A glycine lies exposed on a helix of this target, a DUF86 domain-containing protein from Bacillota, with nonpolar side chains on one side and an arginine nearby. The starting design is a 66-residue minibinder that meets this site with its second and third helices.

Target sequence: MIIDDIIVNKIQVIERCLKRIDEEYEQNPKNLLNYTKQDSIILNLQRAIEAAIDIAIHLCAVFKFGVPQSSREAFDLLEEKNIVSKELAKRLKAMVGFRNIVVHDYQAINLEILKNIIEKNLSDFLEFKDAVLNFLQKRS

Starting binder: MIPEGERLLRILQRRNGGYPRLARILQRFLDEAKGLDPDDPAYKRLIDEIVDIIYFWEYFERQEAQ

Predicted complex (target, then binder):
């Protein structure tokens, strides 16, 4: 299967965002008290989930899985097609919620939740990348 | 999903000082959605926003509260 430039570009966006978050956080929760670092981390989380949504919507269009009516539904369609697991879809849908809250008021996010996302949930984006690439490889 | 949103709103309002901004966002969406005809395209968008907040809360806050 010919590798899609859109998928490759969005995966690169995800990887750059995760690297930037790691650079700003430096495995030190006190960096979340620095407003410049906090802003950078939140922006890069927002960009990472937006890139993942774009990948999901693109796959739905290319492979004709359906037209998702929301960002959450794009991940539901990928789960239905066994591209992502039920648990991974659940975690990514929660990240859609994070993104939508941040768009309205990023100060609505509790810092302890943000810390837990950075420490426990960045790997969800890498699992998504691997799931997408595995799907595309199997179809080639 | 309006009933589920109302339940979450009560939870957010009972937590001492922790979630007033999130409660304000959710309250606004609920109030706006209740004022619309369900056939209005804006209604579906507001319901989607409410559902997004519920998914965020149930996964990430349940994780922290334990």
């Amino acid at each position: 299967m010919i590798i899609d430039d859109i998928i490759v570009n969005k995966i690169q966006v995800i990887e750059r965002c995760l690297k930037r978050i790691d650079e700003e956080y430096e495995q030190n929760p006190k960096n979340l008290l620095n407003y410049t670092k906090q802003d950078s981390i939140i922006l890069n989380l927002q960009r990472a989930i937006e890139a993942a949504i774009d990948i999901a919507i693109h796959l739905c269009a290319v492979f004709k899985f359906g037209v998702p009516q929301s960002s959450r539904e794009a991940f539901d369609l990928l789960e239905e097609k066994n591209i992502v697991s039920k648990e991974l879809a659940k975690r990514l849908k929660a990240m859609v919620g994070f993104r939508n809250i941040v768009v309205h008021d990023y100060q609505a996010i509790n810092l302890e939740i943000l810390k837990n996302i950075i420490e426990k949930n960045l790997s969800d984006f890498l699992e998504f990348k691997d799931a997408v690439l595995n799907f595309l490889q199997k179809r080639s | 999903m309006i009933p589920e949103g109302e339940r979450l709103l009560r939870i957010l309002q009972r937590r001492n000082g922790g979630y007033p901004r999130l409660a304000r966002i959710l309250q606004r969406f609920l109030d706006e959605a209740k004022g619309l005809d369900p056939d209005d395209p804006a209604y579906k968008r507001l319901i989607d926003e409410i559902v997004d907040i519920i998914y965020f809360w149930e996964y990430f806050e349940r994780q922290e509260a334990q």

All structures and effects described here come from computation, and none has been measured in an experiment. Edits always refer to the binder, and each variant is built on the running best and compared with it.

## Variant 1

R28K+D48N changes Arg28, which hydrogen-bonds to target His104, and Asp48, which forms a salt bridge with target Arg72. Affinity is expected to stay about the same, so neither edit is kept. Lys28 has no lasting contact, while Asn48 hydrogen-bonds to Arg72, suggesting that neither original interaction is essential.

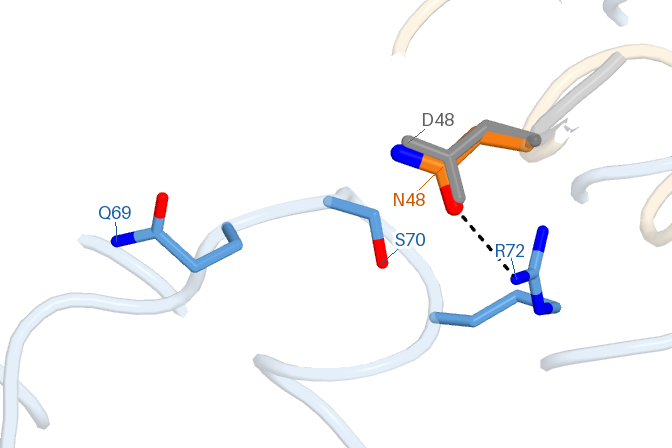
D48N beside target Gln69, Ser70 and Arg72, with the old side chain gray, the new one orange and target residues blue. These views use one predicted model apiece and draw its polar contacts as dashes; the text goes by what most predictions agree on, which may be fewer bonds.

## Variant 2

In Y19F+V51A+E64L, loop residue Tyr19 starts out grazing target Asn110, while Val51 and Glu64 of helix 3 rest on target Arg72 and Glu112. Predicted binding is little changed, and the starting design stays. Ala51 nearly loses Arg72, while Leu64 adds target Ile113, which Phe19 also brushes.

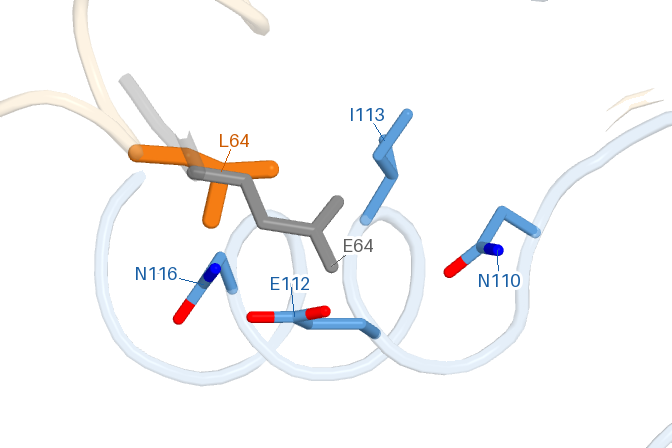
E64L near target Glu112, Ile113 and Asn116.

## Variant 3

P41E+D48N replaces Pro41, which has no stable target contact, and Asp48, the partner of target Arg72. This is expected to be a comparable binder and is not kept. Glu41 finds no partner, and Asn48's hydrogen bond to Arg72 again seems an adequate substitute for the salt bridge.

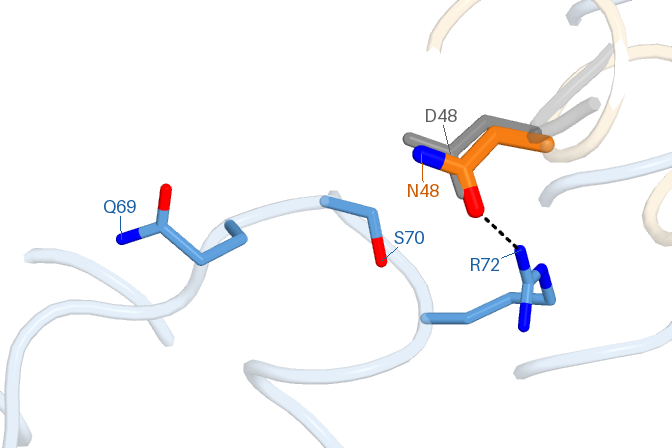
D48N with target Gln69, Ser70 and Arg72.

## Variant 4

R21Q+I25S+Y55D alters Arg21, which pairs with target Asp105 and hydrogen-bonds to Gln107; Ile25, which lies against target His104; and Tyr55, which leans on target Arg72 and Lys93. The variant is expected to be a far weaker binder and is dropped. It cannot be placed reliably on the target, possibly because both contacting helices lose support at once.

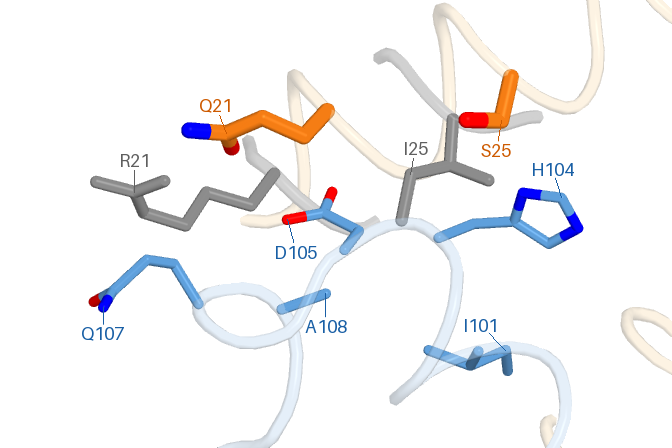
R21Q+I25S near target His104, Asp105 and Gln107.

## Variant 5

V51Q+F60M edits Val51, next to target Arg72, and Phe60, which covers target Ala94, Met95, Ile113 and Ile117. No clear change in affinity is expected, and the edits are set aside. Met60 keeps only Ile113, but new hydrogen bonds from Gln51 to target Arg72 and from binder Tyr59 to target Asn121 may compensate.

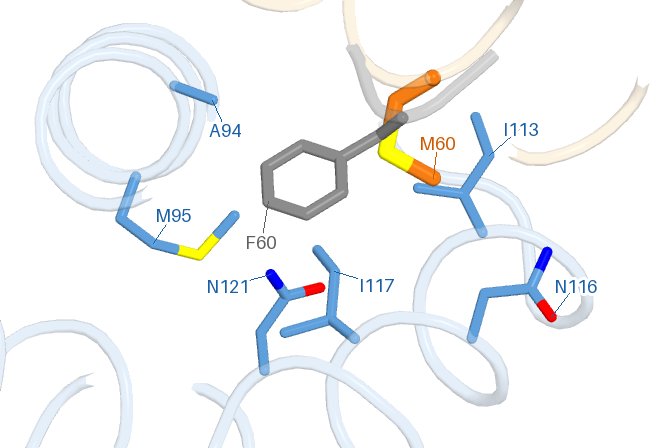
F60M among target Ala94, Met95, Ile113 and Ile117.

## Variant 6

R21K+D52E swaps Arg21, the partner of target Asp105, and Asp52, which salt-bridges target Arg72 and hydrogen-bonds to Asn100. The pair is expected to reduce affinity greatly and is rejected. Lys21 loses the Asp105 bridge, while Glu52 retains its bonds and reaches target Val96. Both charges are preserved, so side-chain shape probably matters at one or both positions.

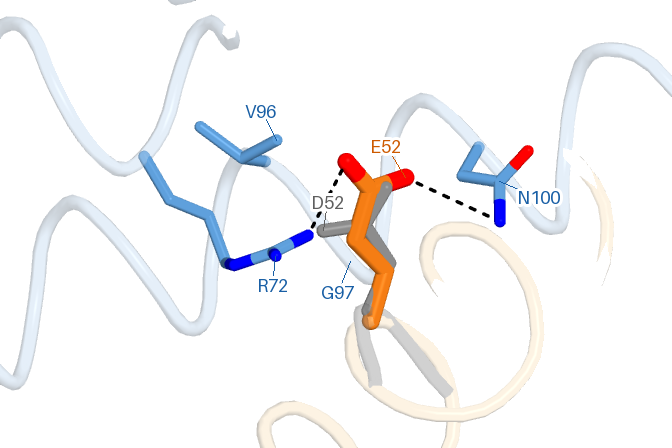
D52E beside target Arg72, Val96 and Asn100.

## Variant 7

R21F+R28Q+D52Q replaces Arg21, Arg28 and Asp52, which bond to target Asp105, His104 and Arg72, respectively. A much weaker binder is expected, so the starting design remains. No dependable bound arrangement emerges. Removing two salt bridges is a plausible cause, though the edits cannot be separated.

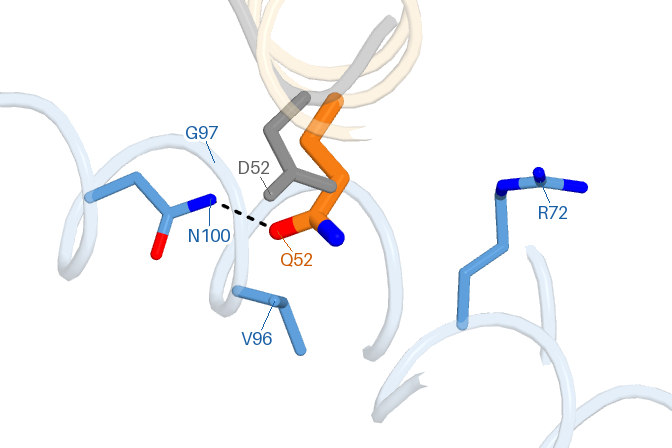
D52Q beside target Arg72, Gly97 and Asn100.

## Variant 8

Y59V+E64L acts late in helix 3, where Tyr59 touches target Arg91 and Ala94, and Glu64 touches target Glu112. The edits are expected to enhance affinity, and both enter the running best. Val59 sits against target Lys90 and Ala94, Leu64 meets Glu112 and Asn116, and binder Gln63 gains a hydrogen bond to Asn116. Removing an acid beside Glu112 may help, but E64L brought no evident gain in variant 2, so the smaller Val59 or the combination may be responsible.

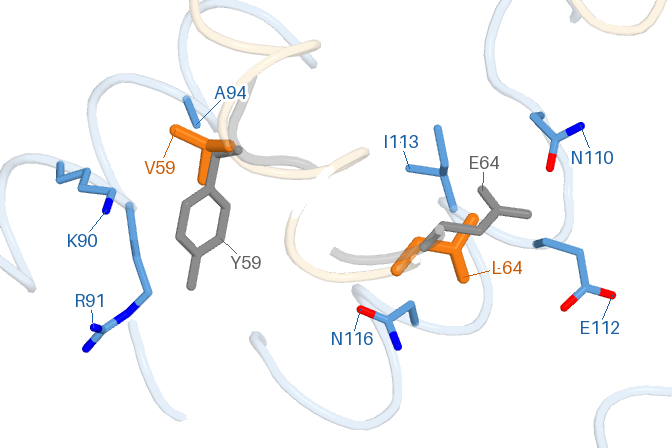
Y59V+E64L with target Lys90, Ala94, Glu112 and Asn116.

## Variant 9

Y55D+F56A removes two rings from helix 3: Tyr55, now on target Lys90, Lys93 and Ala94, and Phe56, on target Gly97, Phe98, Ile101, Ile109 and Ile113. This is expected to be a weaker binder and is discarded. Asp55 only skims the target, and Ala56 retains just Gly97. Glycine has no side chain and likely leaves a hollow that a ring fills better than a methyl group.

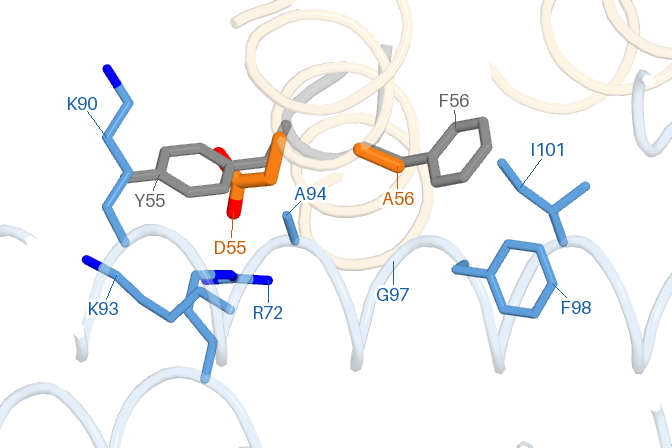
Y55D+F56A near target Lys93, Gly97, Phe98 and Ile101.

## Variant 10

L22F+D52I+Y55I changes Leu22 on target Ile101, Asp52 between target Arg72 and Asn100, and Tyr55 along target Lys90, Lys93 and Ala94. The set is expected to reduce affinity and is not kept. Phe22 still meets Ile101, Ile55 loses Lys90, and Ile52 touches Arg72 but makes neither of aspartate's polar bonds. That loss may contribute, as may the contacts that binder Ile53 and Phe56 give up.

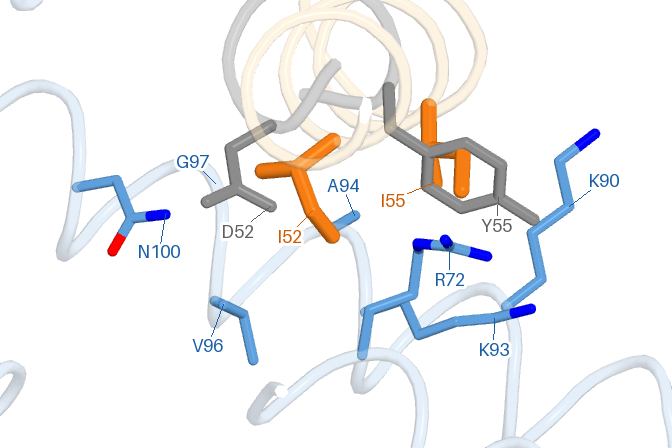
D52I+Y55I near target Arg72, Lys93 and Asn100.

## Variant 11

V51A+Y55D+F56A edits Val51 on target Arg72, Tyr55 by the target's lysines and Phe56 over target Gly97. Expected affinity falls sharply, leaving the running best in place. Asp55 forms salt bridges with target Arg72 and Lys90, but binder Asp48 loses its own, Ala51 hardly reaches Arg72, and Ala56 touches only Ala94 and Gly97. The new charge pairs apparently cannot make up for these losses.

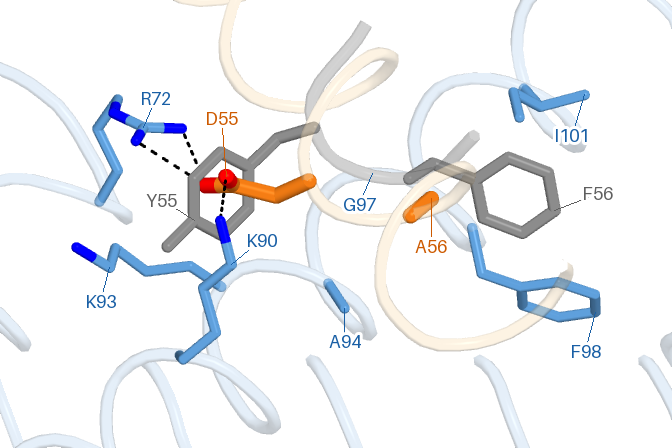
Y55D+F56A with target Arg72, Lys90, Ala94 and Gly97.

## Variant 12

Q13R+V51A+I53T involves Gln13 in helix 1, which has no regular target partner, Val51 on target Arg72 and Ile53 on target Ile101. Binding is expected to be similar, and nothing is carried forward. Arg13 stays unengaged and the other two contacts fade, suggesting that they contribute little.

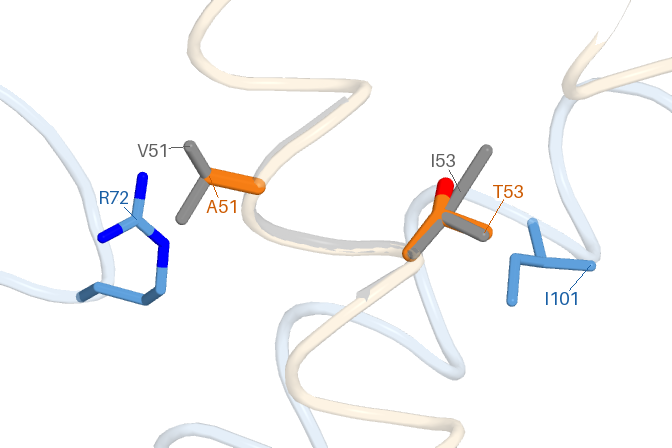
V51A+I53T beside target Arg72 and Ile101.

## Variant 13

G18K+D48N+E49N changes loop residue Gly18, which has no persistent contact; Asp48, paired with target Arg72; and Glu49, which grazes target Asn100 and His104. The variant is expected to be a stronger binder and becomes the running best. Lys18 forms a salt bridge with target Glu112, Asn48 hydrogen-bonds to Arg72, and Asn49 to Asn100. Earlier variants with D48N made little difference, so the new bonds at 18 and 49 are likelier causes, though neither is tested alone.

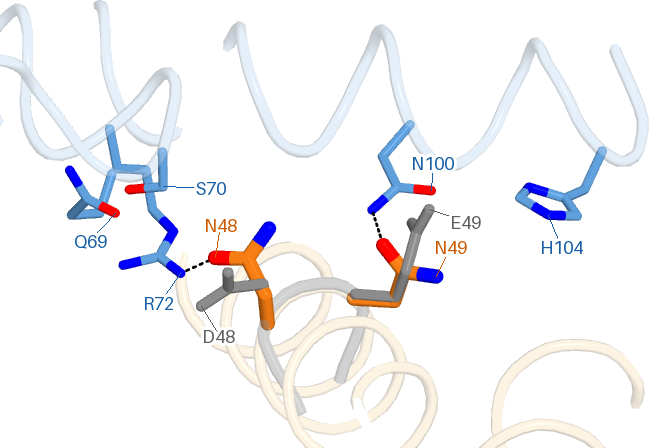
D48N+E49N near target Arg72, Asn100 and His104.

## Variant 14

I25L+V51A+E61V replaces Ile25 on target His104, Val51 on target Arg72 and Glu61, which lacks a consistent contact. Predicted affinity holds roughly level, so the edits are left out. Leu25 adds target Ile101 and Val61 reaches Ile113, gains perhaps offset when binder Gln63 loses its bond to Asn116.

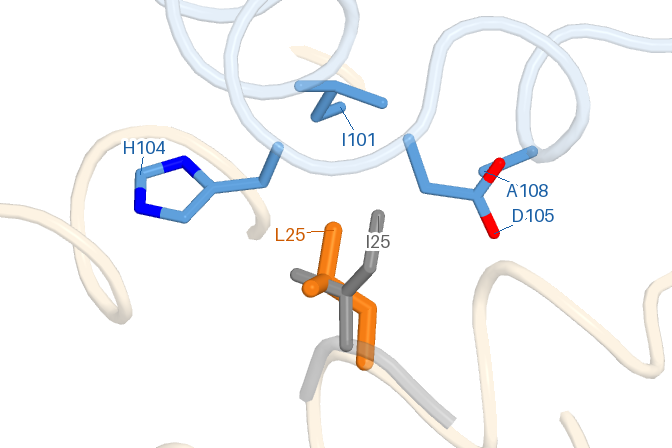
I25L beside target Ile101 and His104.

## Variant 15

V51A+F56A trims Val51, on target Arg72, and Phe56, in the nonpolar patch around target Gly97. A weaker binder is expected, and the running best stands. Ala51 scarcely meets Arg72, and Ala56 keeps only Gly97. Since V51A is tolerated in several other variants, the missing ring is the probable cause.

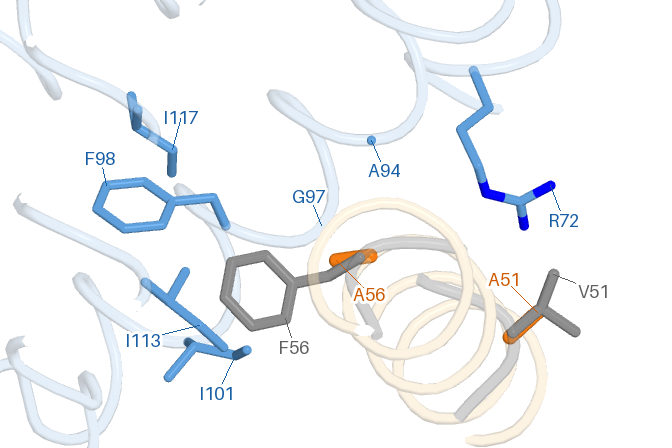
V51A+F56A with target Arg72, Gly97, Phe98 and Ile101.

## Variant 16

V51A+F56A+Q63P changes Val51 at target Arg72, Phe56 at the Gly97 patch and Gln63, which hydrogen-bonds to target Asn116 and Asn121. Together they are expected to reduce affinity severely, and none is kept. Both alanines again make little contact, Pro63 loses both hydrogen bonds, and binder Asn49 loses its bond to Asn100. Proline may also distort the end of helix 3.

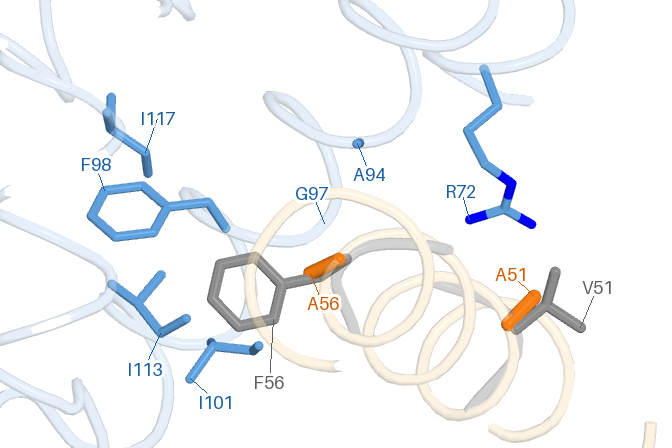
V51A+F56A near target Arg72, Gly97 and Ile113.

## The resulting design

The overall best is variant 13, which carries G18K+D48N+E49N+Y59V+L64 from the two accepted variants, the leucine coming from E64L. It is expected to be a far stronger binder than the starting design, and its interface is modelled with confidence.

Final binder: MIPEGERLLRILQRRNGKYPRLARILQRFLDEAKGLDPDDPAYKRLINNIVDIIYFWEVFERQLAQ

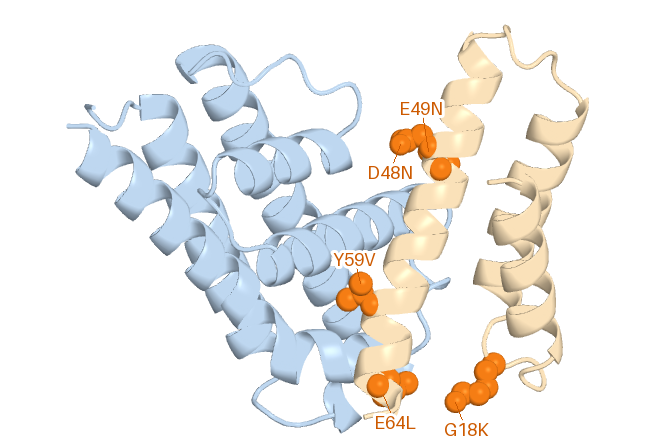
The final complex, with the target pale blue, the binder pale orange and side chains that differ from the start as orange spheres.

## What the target wants

The predictions favor a large nonpolar ring at binder position 56, covering target Gly97 and reaching Phe98, Ile101, Ile109 and Ile113. They also favor keeping Asp52 against target Arg72 and Asn100, and Arg21 against target Asp105 and Gln107, although these positions are only ever edited alongside others.

Around this core, the favored design has Lys18 facing target Glu112, neutral hydrogen-bonding amides at 48, 49 and 63, a compact valine at 59 and a leucine at 64. Binder positions 28, 51, 53 and 60 appear to tolerate the substitutions tried. The predictions argue against shrinking Phe56, removing the charge of Asp52 or Arg21, or assuming that same-charge swaps at that pair are safe. Replacing Tyr55 and placing proline at 63 also look risky, though both occur only with other suspect edits.